Side-chain substitutions in a nanobody directed at ribosome-binding factor A

The site on ribosome-binding factor A from Bryobacterales poses a problem of mixed charge. Arginines and glutamates lie side by side along a helix, near a loop with both hydrophobic and acidic residues, so a binder must accommodate both charges while finding nonpolar surface to bury. All structures and all gains or losses in binding described here are computed, and none has been checked by experiment.

Target sequence: MDELRTRRVSETMREELSELIRFESSDPRLAEVDVTEVIVASDLRRADVLVSLPPGEAARQAALEGLEHARGYLKRQLAQRIDVHRMPELRFVPDSETSGAPLGRLLRRIRRGRPREDAPGKPE

Starting nanobody: QVKLEESGGGLVQAGGSLRLSCAASGSISSFNYMGWFRQAPGKEREFVADISLRRGITYYADSVKGRFTIYRDNYKNTVYLQMNSLKPEDTAVYYCNAHDRRSFKDYWGQGTQVTVSS

Computed backbone of the complex, before any changes:
């Protein structure tokens, strides 16, 4: 899978997983989990799902356990929403919460090799 | 029904600038990318730039990095391509492209001609 397609599949998976976790999971351990980035391998065998976890060791551990428990369900739901020839295995990876800037977002900017300019005059 | 309407193409001398616009309308709520491809005579259509609509993350082909800037207007569902330092090699039909994350399908505009004279 080429770089453009891999990047677009990765972002699509991030959006769909975010929606599944935020709005369609009944597991209370996932209530404060956010998907910050998805990095899909070019062969579609694995997707690293970077997640922001609630503060505190107990809540963090509960969130990770909830994600592992839900992994099969999330993969099945994702397979119904995304048209890819192979649905990757999901690997949940904690993202940095230091300074409120997720590491995955920073790493994506570095890999592009240049300063990214946001659209002029467009508020977030 | 989805409609992608390009504008802003034309004839410009080398070193000049143009701004392309693509306005999206219709059933577009599930679009997650908009961007631009181009096709020169006798060549395959090639990627130029895109922007993620939720996060504003931009990506550029190597051939246009530093010269082209993609950005969006959230109020008008419009994406712009600012093309600076244009070269004769940039001469092509430029196509607006949008990706729908729910149908997993791409949509295309009809294209706008950009011609850069030496």
């Amino acid at each position: 899978m080429d770089e453009l397609r891999t990047r677009r599949v990765s972002e699509t998976m991030r959006e769909e997983l975010s929606e599944l976790i935020r709005f369609e999971s009944s597991d209370p351990r996932l209530a404060e989990v956010d998907v910050t980035e998805v990095i899909v391998a070019s062969d579609l065998r694995r997707a690293d799902v970077l997640v922001s976890l609630p503060p505190g060791e107990a809540a963090r551990q509960a969130a990770l356990e909830g994600l592992e428990h839900a992994r099969g369900y999330l993969k099945r739901q994702l397979a119904q929403r995304i048209d890819v020839h192979r649905m990757p295995e999901l690997r949940f990876v904690p993202d940095s919460e230091t300074s409120g800037a997720p590491l995955g977002r920073l790493l994506r900017r570095i890999r592009r090799g240049r300063p990214r300019e946001d659209a002029p005059g467009k508020p977030e | 029904q989805v409609k992608l309407e390009e504008s802003g193409g034309g004839l410009v001398q080398a070193g000049g600038s143009l701004r392309l616009s693509c306005a999206a309308s219709g059933s577009i709520s599930s679009f997650n990318y908009m961007g631009w491809f181009r096709q020169a005579p006798g060549k395959e259509r090639e990627f130029v730039a895109d922007i993620s609509l939720r996060r504003g993350i931009t990506y550029y082909a190597d051939s246009v990095k530093g010269r082209f800037t993609i950005y969006r207007d959230n109020y008008k569902n419009t994406v712009y391509l600012q093309m600076n330092s244009l070269k004769p090699e940039d001469t092509a039909v430029y196509y607006c492209n949008a990706h729908d994350r729910r149908s997993f399908k791409d949509y295309w505009g009809q294209g706008t001609q950009v011609t850069v004279s030496s």

Residues are numbered sequentially along each chain, not by an antibody scheme. Each mutant is built on and compared with the incumbent, the best design up to that point. Substitutions always belong to the nanobody.

The first mutant combines Y59W in CDR2 with R102W in CDR3. Tyr59 rests against target Arg7, and Arg102 forms a salt bridge with target Glu19. Predicted binding is greatly reduced. No reliable complex is obtained, so whether the added bulk or the lost charge is responsible remains open.

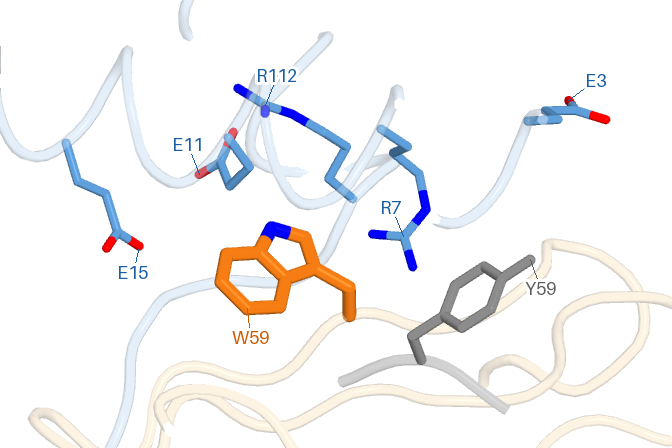
Y59W near target Arg7 and Glu11, with the old side chain in gray, the new one in orange and target residues in blue. In every panel, a dashed line is a polar contact in that particular model; only those that persist from model to model count as bonds in the text.

R55H and Y59K both alter CDR2, where Arg55 bridges to target Glu11 and Glu37 and Tyr59 contacts target Arg7. The mutant is a poorer predicted binder, and its placement is uncertain. Histidine is shorter than arginine and mostly neutral, while lysine could bring like charge toward Arg7; either might account for the loss.

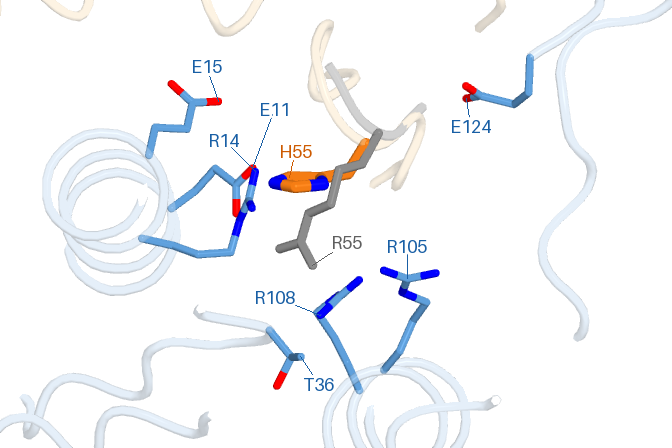
R55H laid onto the earlier design's pose, near target Glu11, Arg14 and Thr36.

Y33F removes a hydroxyl from the CDR1 ring lying against target Arg8 and Glu11, and H99F replaces a CDR3 histidine that only grazes target Arg8 and Thr12. Predicted binding is greatly improved, and both substitutions are carried forward. Phe33 keeps the tyrosine's contacts and Phe99 settles against Arg8. As the nanobody repositions, its Phe104 reaches target Val9. Nonpolar rings may suit the hydrocarbon stem and flat guanidinium of Arg8.

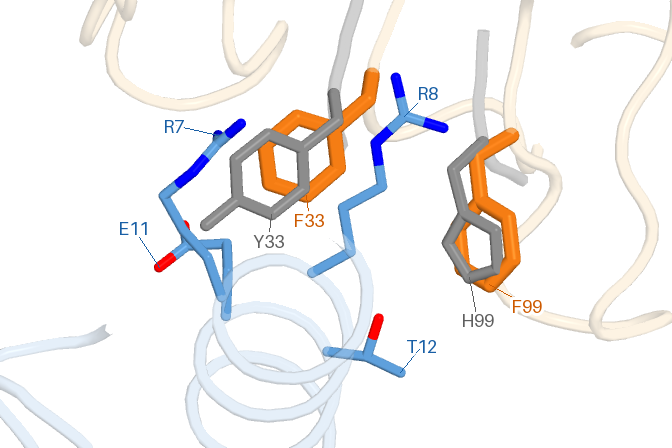
Y33F and H99F with target Arg7, Arg8, Glu11 and Thr12.

F104V and D106W fall in CDR3. Phe104 covers target Val9, Thr12, Ile82, Asp83 and Val84, while Asp106 pairs with target Arg8. Here predicted binding is reduced. Val104 retains only Asp83, and Trp106 lies against target Leu4 and Arg8, which apparently does not repay the lost salt bridge and hydrophobic coverage.

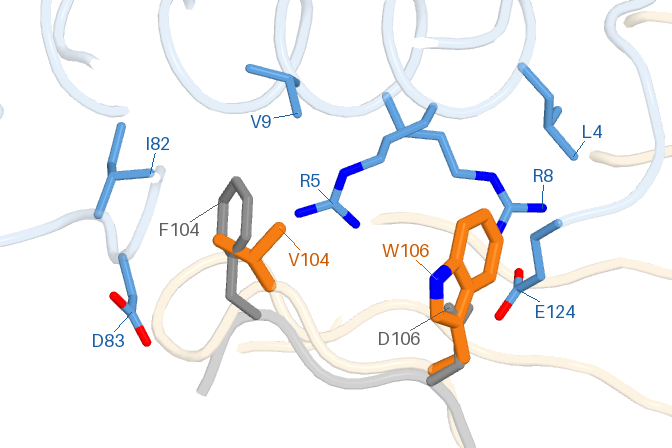
F104V and D106W with target Leu4, Arg8, Val9, Ile82 and Asp83.

F99H restores histidine in place of the ring against target Arg8, and F104L changes the residue spanning target Val9 to Val84. Predicted binding is essentially unchanged, and the incumbent stays. His99 again makes only glancing contact, while Leu104 meets target Arg81, Ile82 and Asp83. Phe33 may therefore supply much of the earlier gain, unless the leucine is offsetting a loss at position 99.

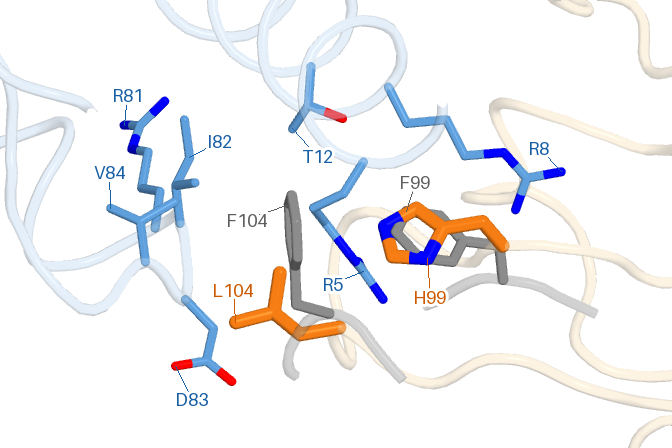
F104L and F99H with target Arg8, Thr12, Arg81, Ile82 and Asp83.

D50G removes the CDR2 carboxylate that pairs with target Arg7 and Arg8, while R102S shortens a side chain now just brushing target Glu16 and Arg81. The result is a much poorer predicted binder, with no dependable pose. Given how little Arg102 touches, the loss of Asp50 is the likelier cause.

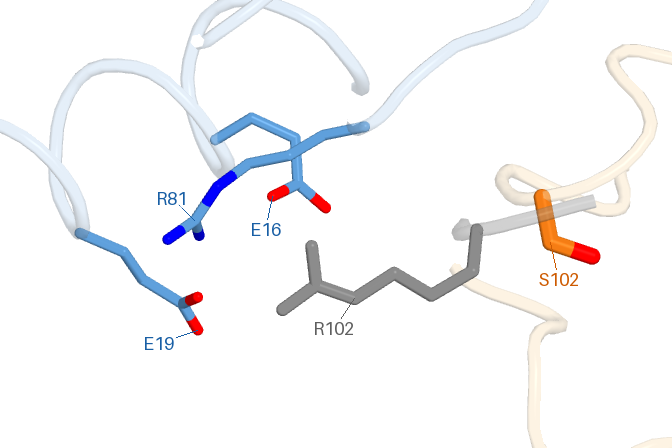
R102S near target Glu16, Glu19 and Arg81.

T58R changes a CDR2 threonine with no consistent target contact, and F99W enlarges the ring against target Arg8. Predicted binding is improved, making this mutant the incumbent. In an adjusted pose, Trp99 stays against Arg8 and Arg58 lightly contacts Glu117 in the target's tail. The broader indole may cover Arg8 better, though its share of the gain is not isolated.

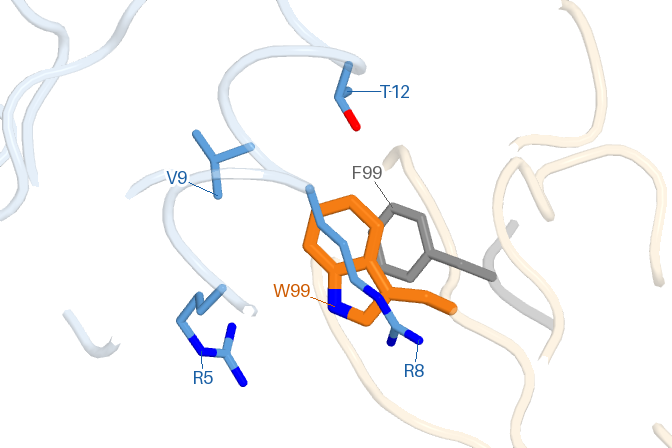
F99W with target Arg5, Arg8, Val9 and Thr12.

R54M is paired with D106Y. Arg54 in CDR2 lies along target Glu15 and bridges to Glu19, and Asp106 bridges to target Arg8. Predicted binding is sharply reduced. Met54 keeps the Glu15 contact, but Tyr106 only skims target Leu4, Arg5 and Arg8. Both salt bridges disappear, and the earlier mutant containing D106W suggests that the one to Arg8 matters.

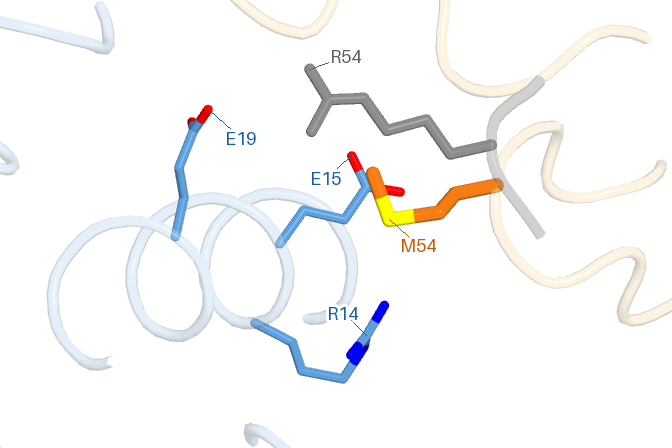
R54M with target Arg14, Glu15 and Glu19.

F33L and W99Y alter the rings that contact target Arg8, with Phe33 also touching Glu11. This mutant is a far poorer predicted binder. Leu33 and Tyr99 keep the same partners, but the nanobody moves, losing hydrogen bonds from its Asn32, Arg102 and Phe104 to target Glu15, Asp83 and Arg5, respectively. The shapes of these side chains may help set the register of the whole interface.

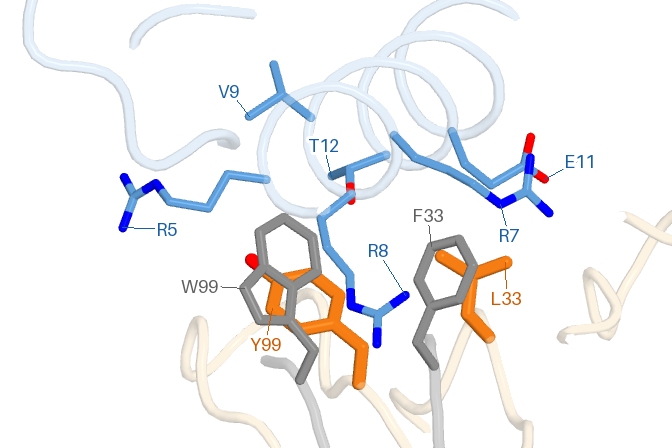
W99Y and F33L with target Arg7, Arg8, Glu11 and Thr12.

R54V replaces the arginine contacting target Glu15 and Glu19, and F104L replaces the ring now against target Val9, Thr12, Ile82 and Val84. The mutant is a better predicted binder and becomes the incumbent. Val54 still touches Glu15, and Leu104 contacts target Asp83 and Val84 while preserving the backbone hydrogen bond to Arg5. The contacts do not explain the gain. The Glu19 salt bridge appears dispensable, however, which points toward D106Y in the earlier loss with R54M.

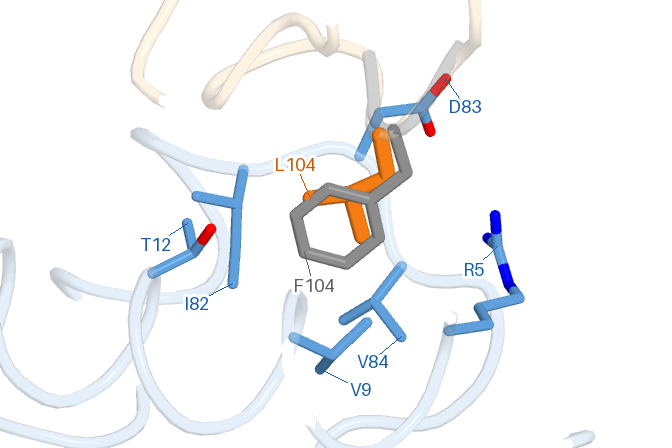
F104L with target Arg5, Val9, Ile82, Asp83 and Val84.

F33A and D50A truncate the ring against target Arg8 and Glu11 and the carboxylate paired with Arg7 and Arg8. Predicted binding is severely reduced, and no credible complex emerges. Removing both nonpolar cover and countercharge probably leaves little to hold these arginines.

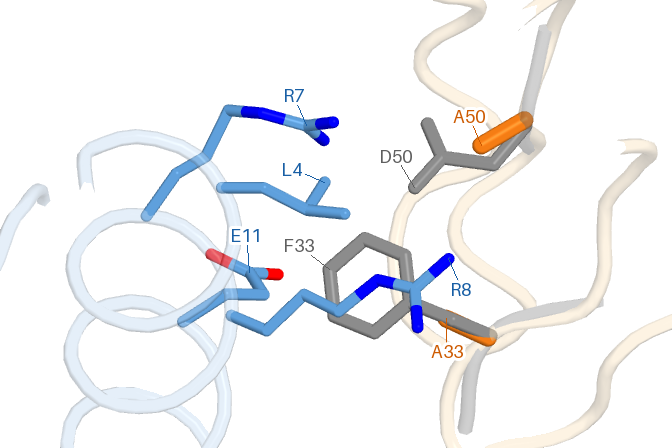
F33A and D50A laid onto the earlier design's pose, near target Arg7, Arg8 and Glu11.

R101Y and R102Q remove adjacent charges from CDR3. Arg101 pairs with target Glu15 and Glu16, whereas Arg102 forms a backbone-to-backbone hydrogen bond with target Asp83. Predicted binding is reduced. Gln102 preserves that bond, but Tyr101 contacts target Thr12 instead of the glutamates, so the lost salt bridges are the probable cause.

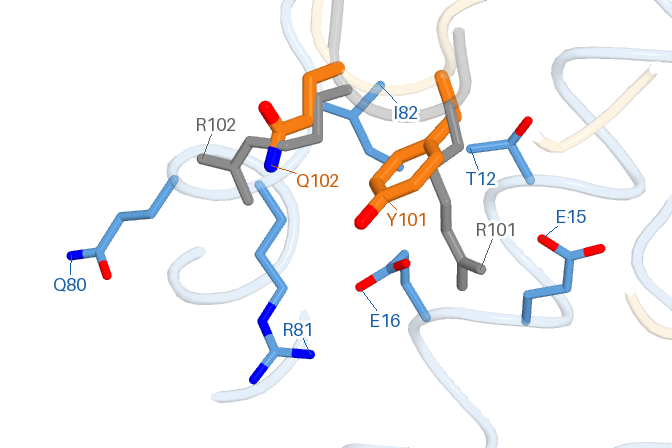
R101Y and R102Q with target Thr12, Glu15, Glu16 and Arg81.

R58P and W99H replace residues that now lie against target Gly121 and Arg8, respectively. A poorer predicted binder results. Pro58 has no lasting target contact, while His99 still meets Arg8, and new contacts elsewhere do not make up the difference. The smaller ring may cover Arg8 less well, or proline may distort CDR2.

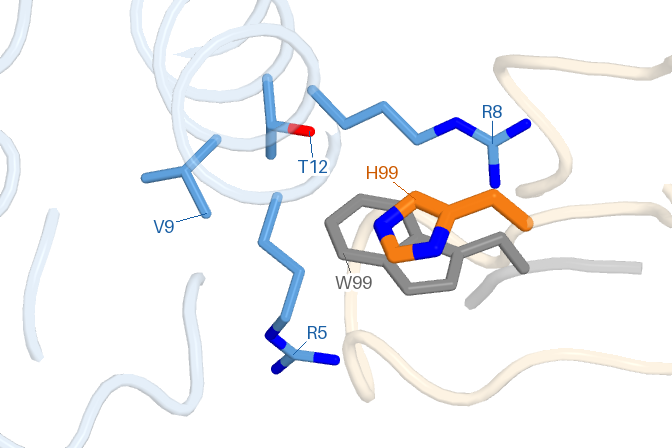
W99H with target Arg5, Arg8, Val9 and Thr12.

R55L removes the charge paired with target Glu11 and Glu37, and L104Y enlarges the side chain against target Asp83 and Val84. Predicted binding is greatly reduced, and the complex cannot be modelled with confidence. Since position 104 has already accommodated a ring, suspicion falls mainly on losing Arg55, although the tyrosine hydroxyl could contribute.

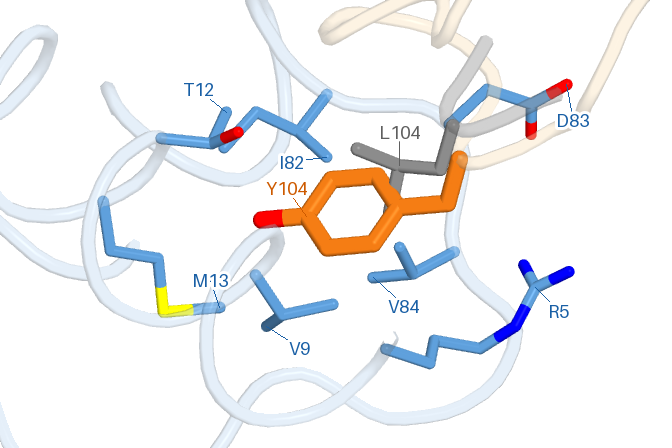
L104Y with target Val9, Ile82, Asp83 and Val84.

V54Y puts a ring where valine touches target Glu15, and L104E puts a carboxylate where leucine touches target Asp83 and Val84. The mutant is a much poorer predicted binder. Both residues retain those contacts, and Glu104 even gains a salt bridge with target Arg5. Burying an acid beside Asp83 and Val84 may cost more than that bridge returns, or Tyr54 may be too bulky.

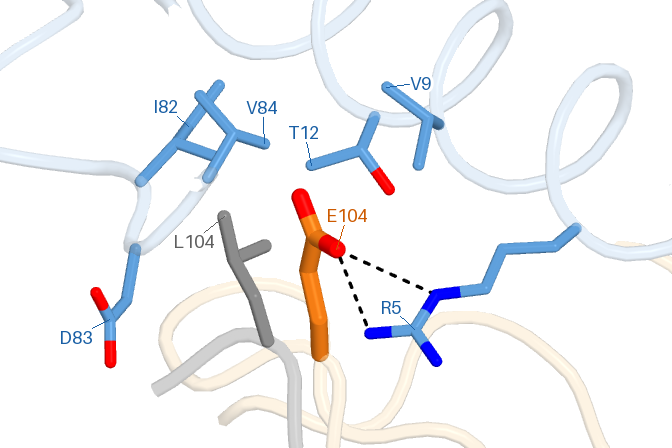
L104E with target Arg5, Ile82, Asp83 and Val84.

F33R replaces the ring against target Arg8 and Glu11, and R55Y replaces the partner of target Glu11 and Glu37. Predicted binding is strongly reduced, with no trustworthy pose. Arg33 would plausibly be repelled by Arg8, and tyrosine cannot reproduce the salt bridges of Arg55.

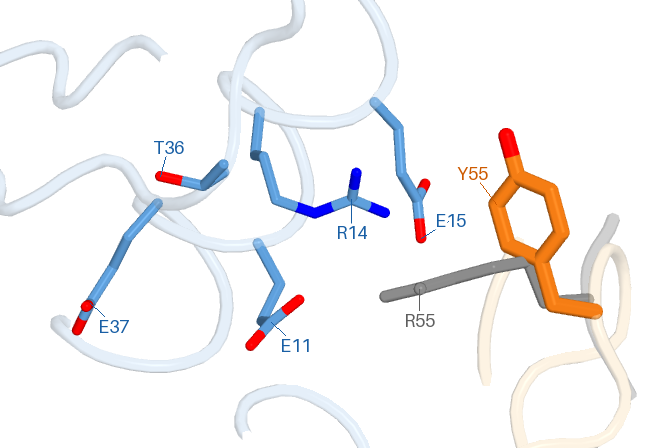
R55Y with target Glu11, Arg14, Thr36 and Glu37.

The best design overall carries Y33F, R54V, T58R, H99W and F104L. It is a far better predicted binder than the starting nanobody, and its interface is modelled with confidence.

Final nanobody: QVKLEESGGGLVQAGGSLRLSCAASGSISSFNFMGWFRQAPGKEREFVADISLVRGIRYYADSVKGRFTIYRDNYKNTVYLQMNSLKPEDTAVYYCNAWDRRSLKDYWGQGTQVTVSS

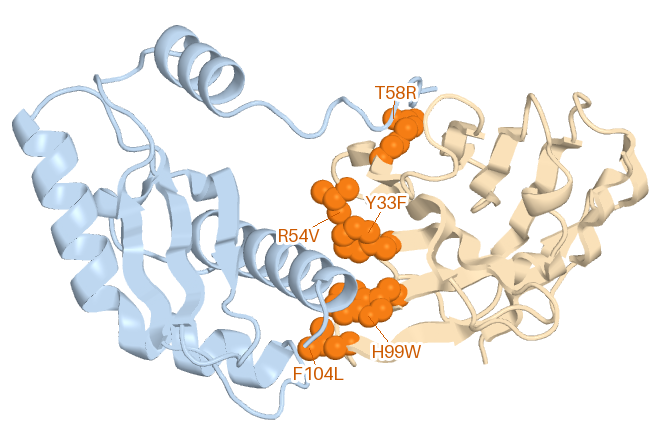
The final complex, with the target in pale blue, the nanobody in pale orange and side chains that differ from the start as orange spheres.

The predictions favor a binder organized around target Arg8, with nanobody Phe33 and Trp99 providing aromatic cover and Asp50 and Asp106 providing countercharge. Asp50 also engages target Arg7, alongside Tyr59, and framework Phe37 and Phe47 cover target Leu4. The acidic parts of the site call for long cationic side chains: Arg55 for target Glu11 and Glu37, and Arg101 for Glu15 and Glu16. Position 104 is best served by leucine or phenylalanine near target Val84, and position 54 needs no charge, with valine sufficing.

Because substitutions come in pairs, these individual roles remain inferences. The predictions argue against removing the charges at positions 50, 55, 101 and 106, replacing the ring at 33 with an aliphatic or basic residue, or placing an acid at 104, even where doing so creates a new salt bridge.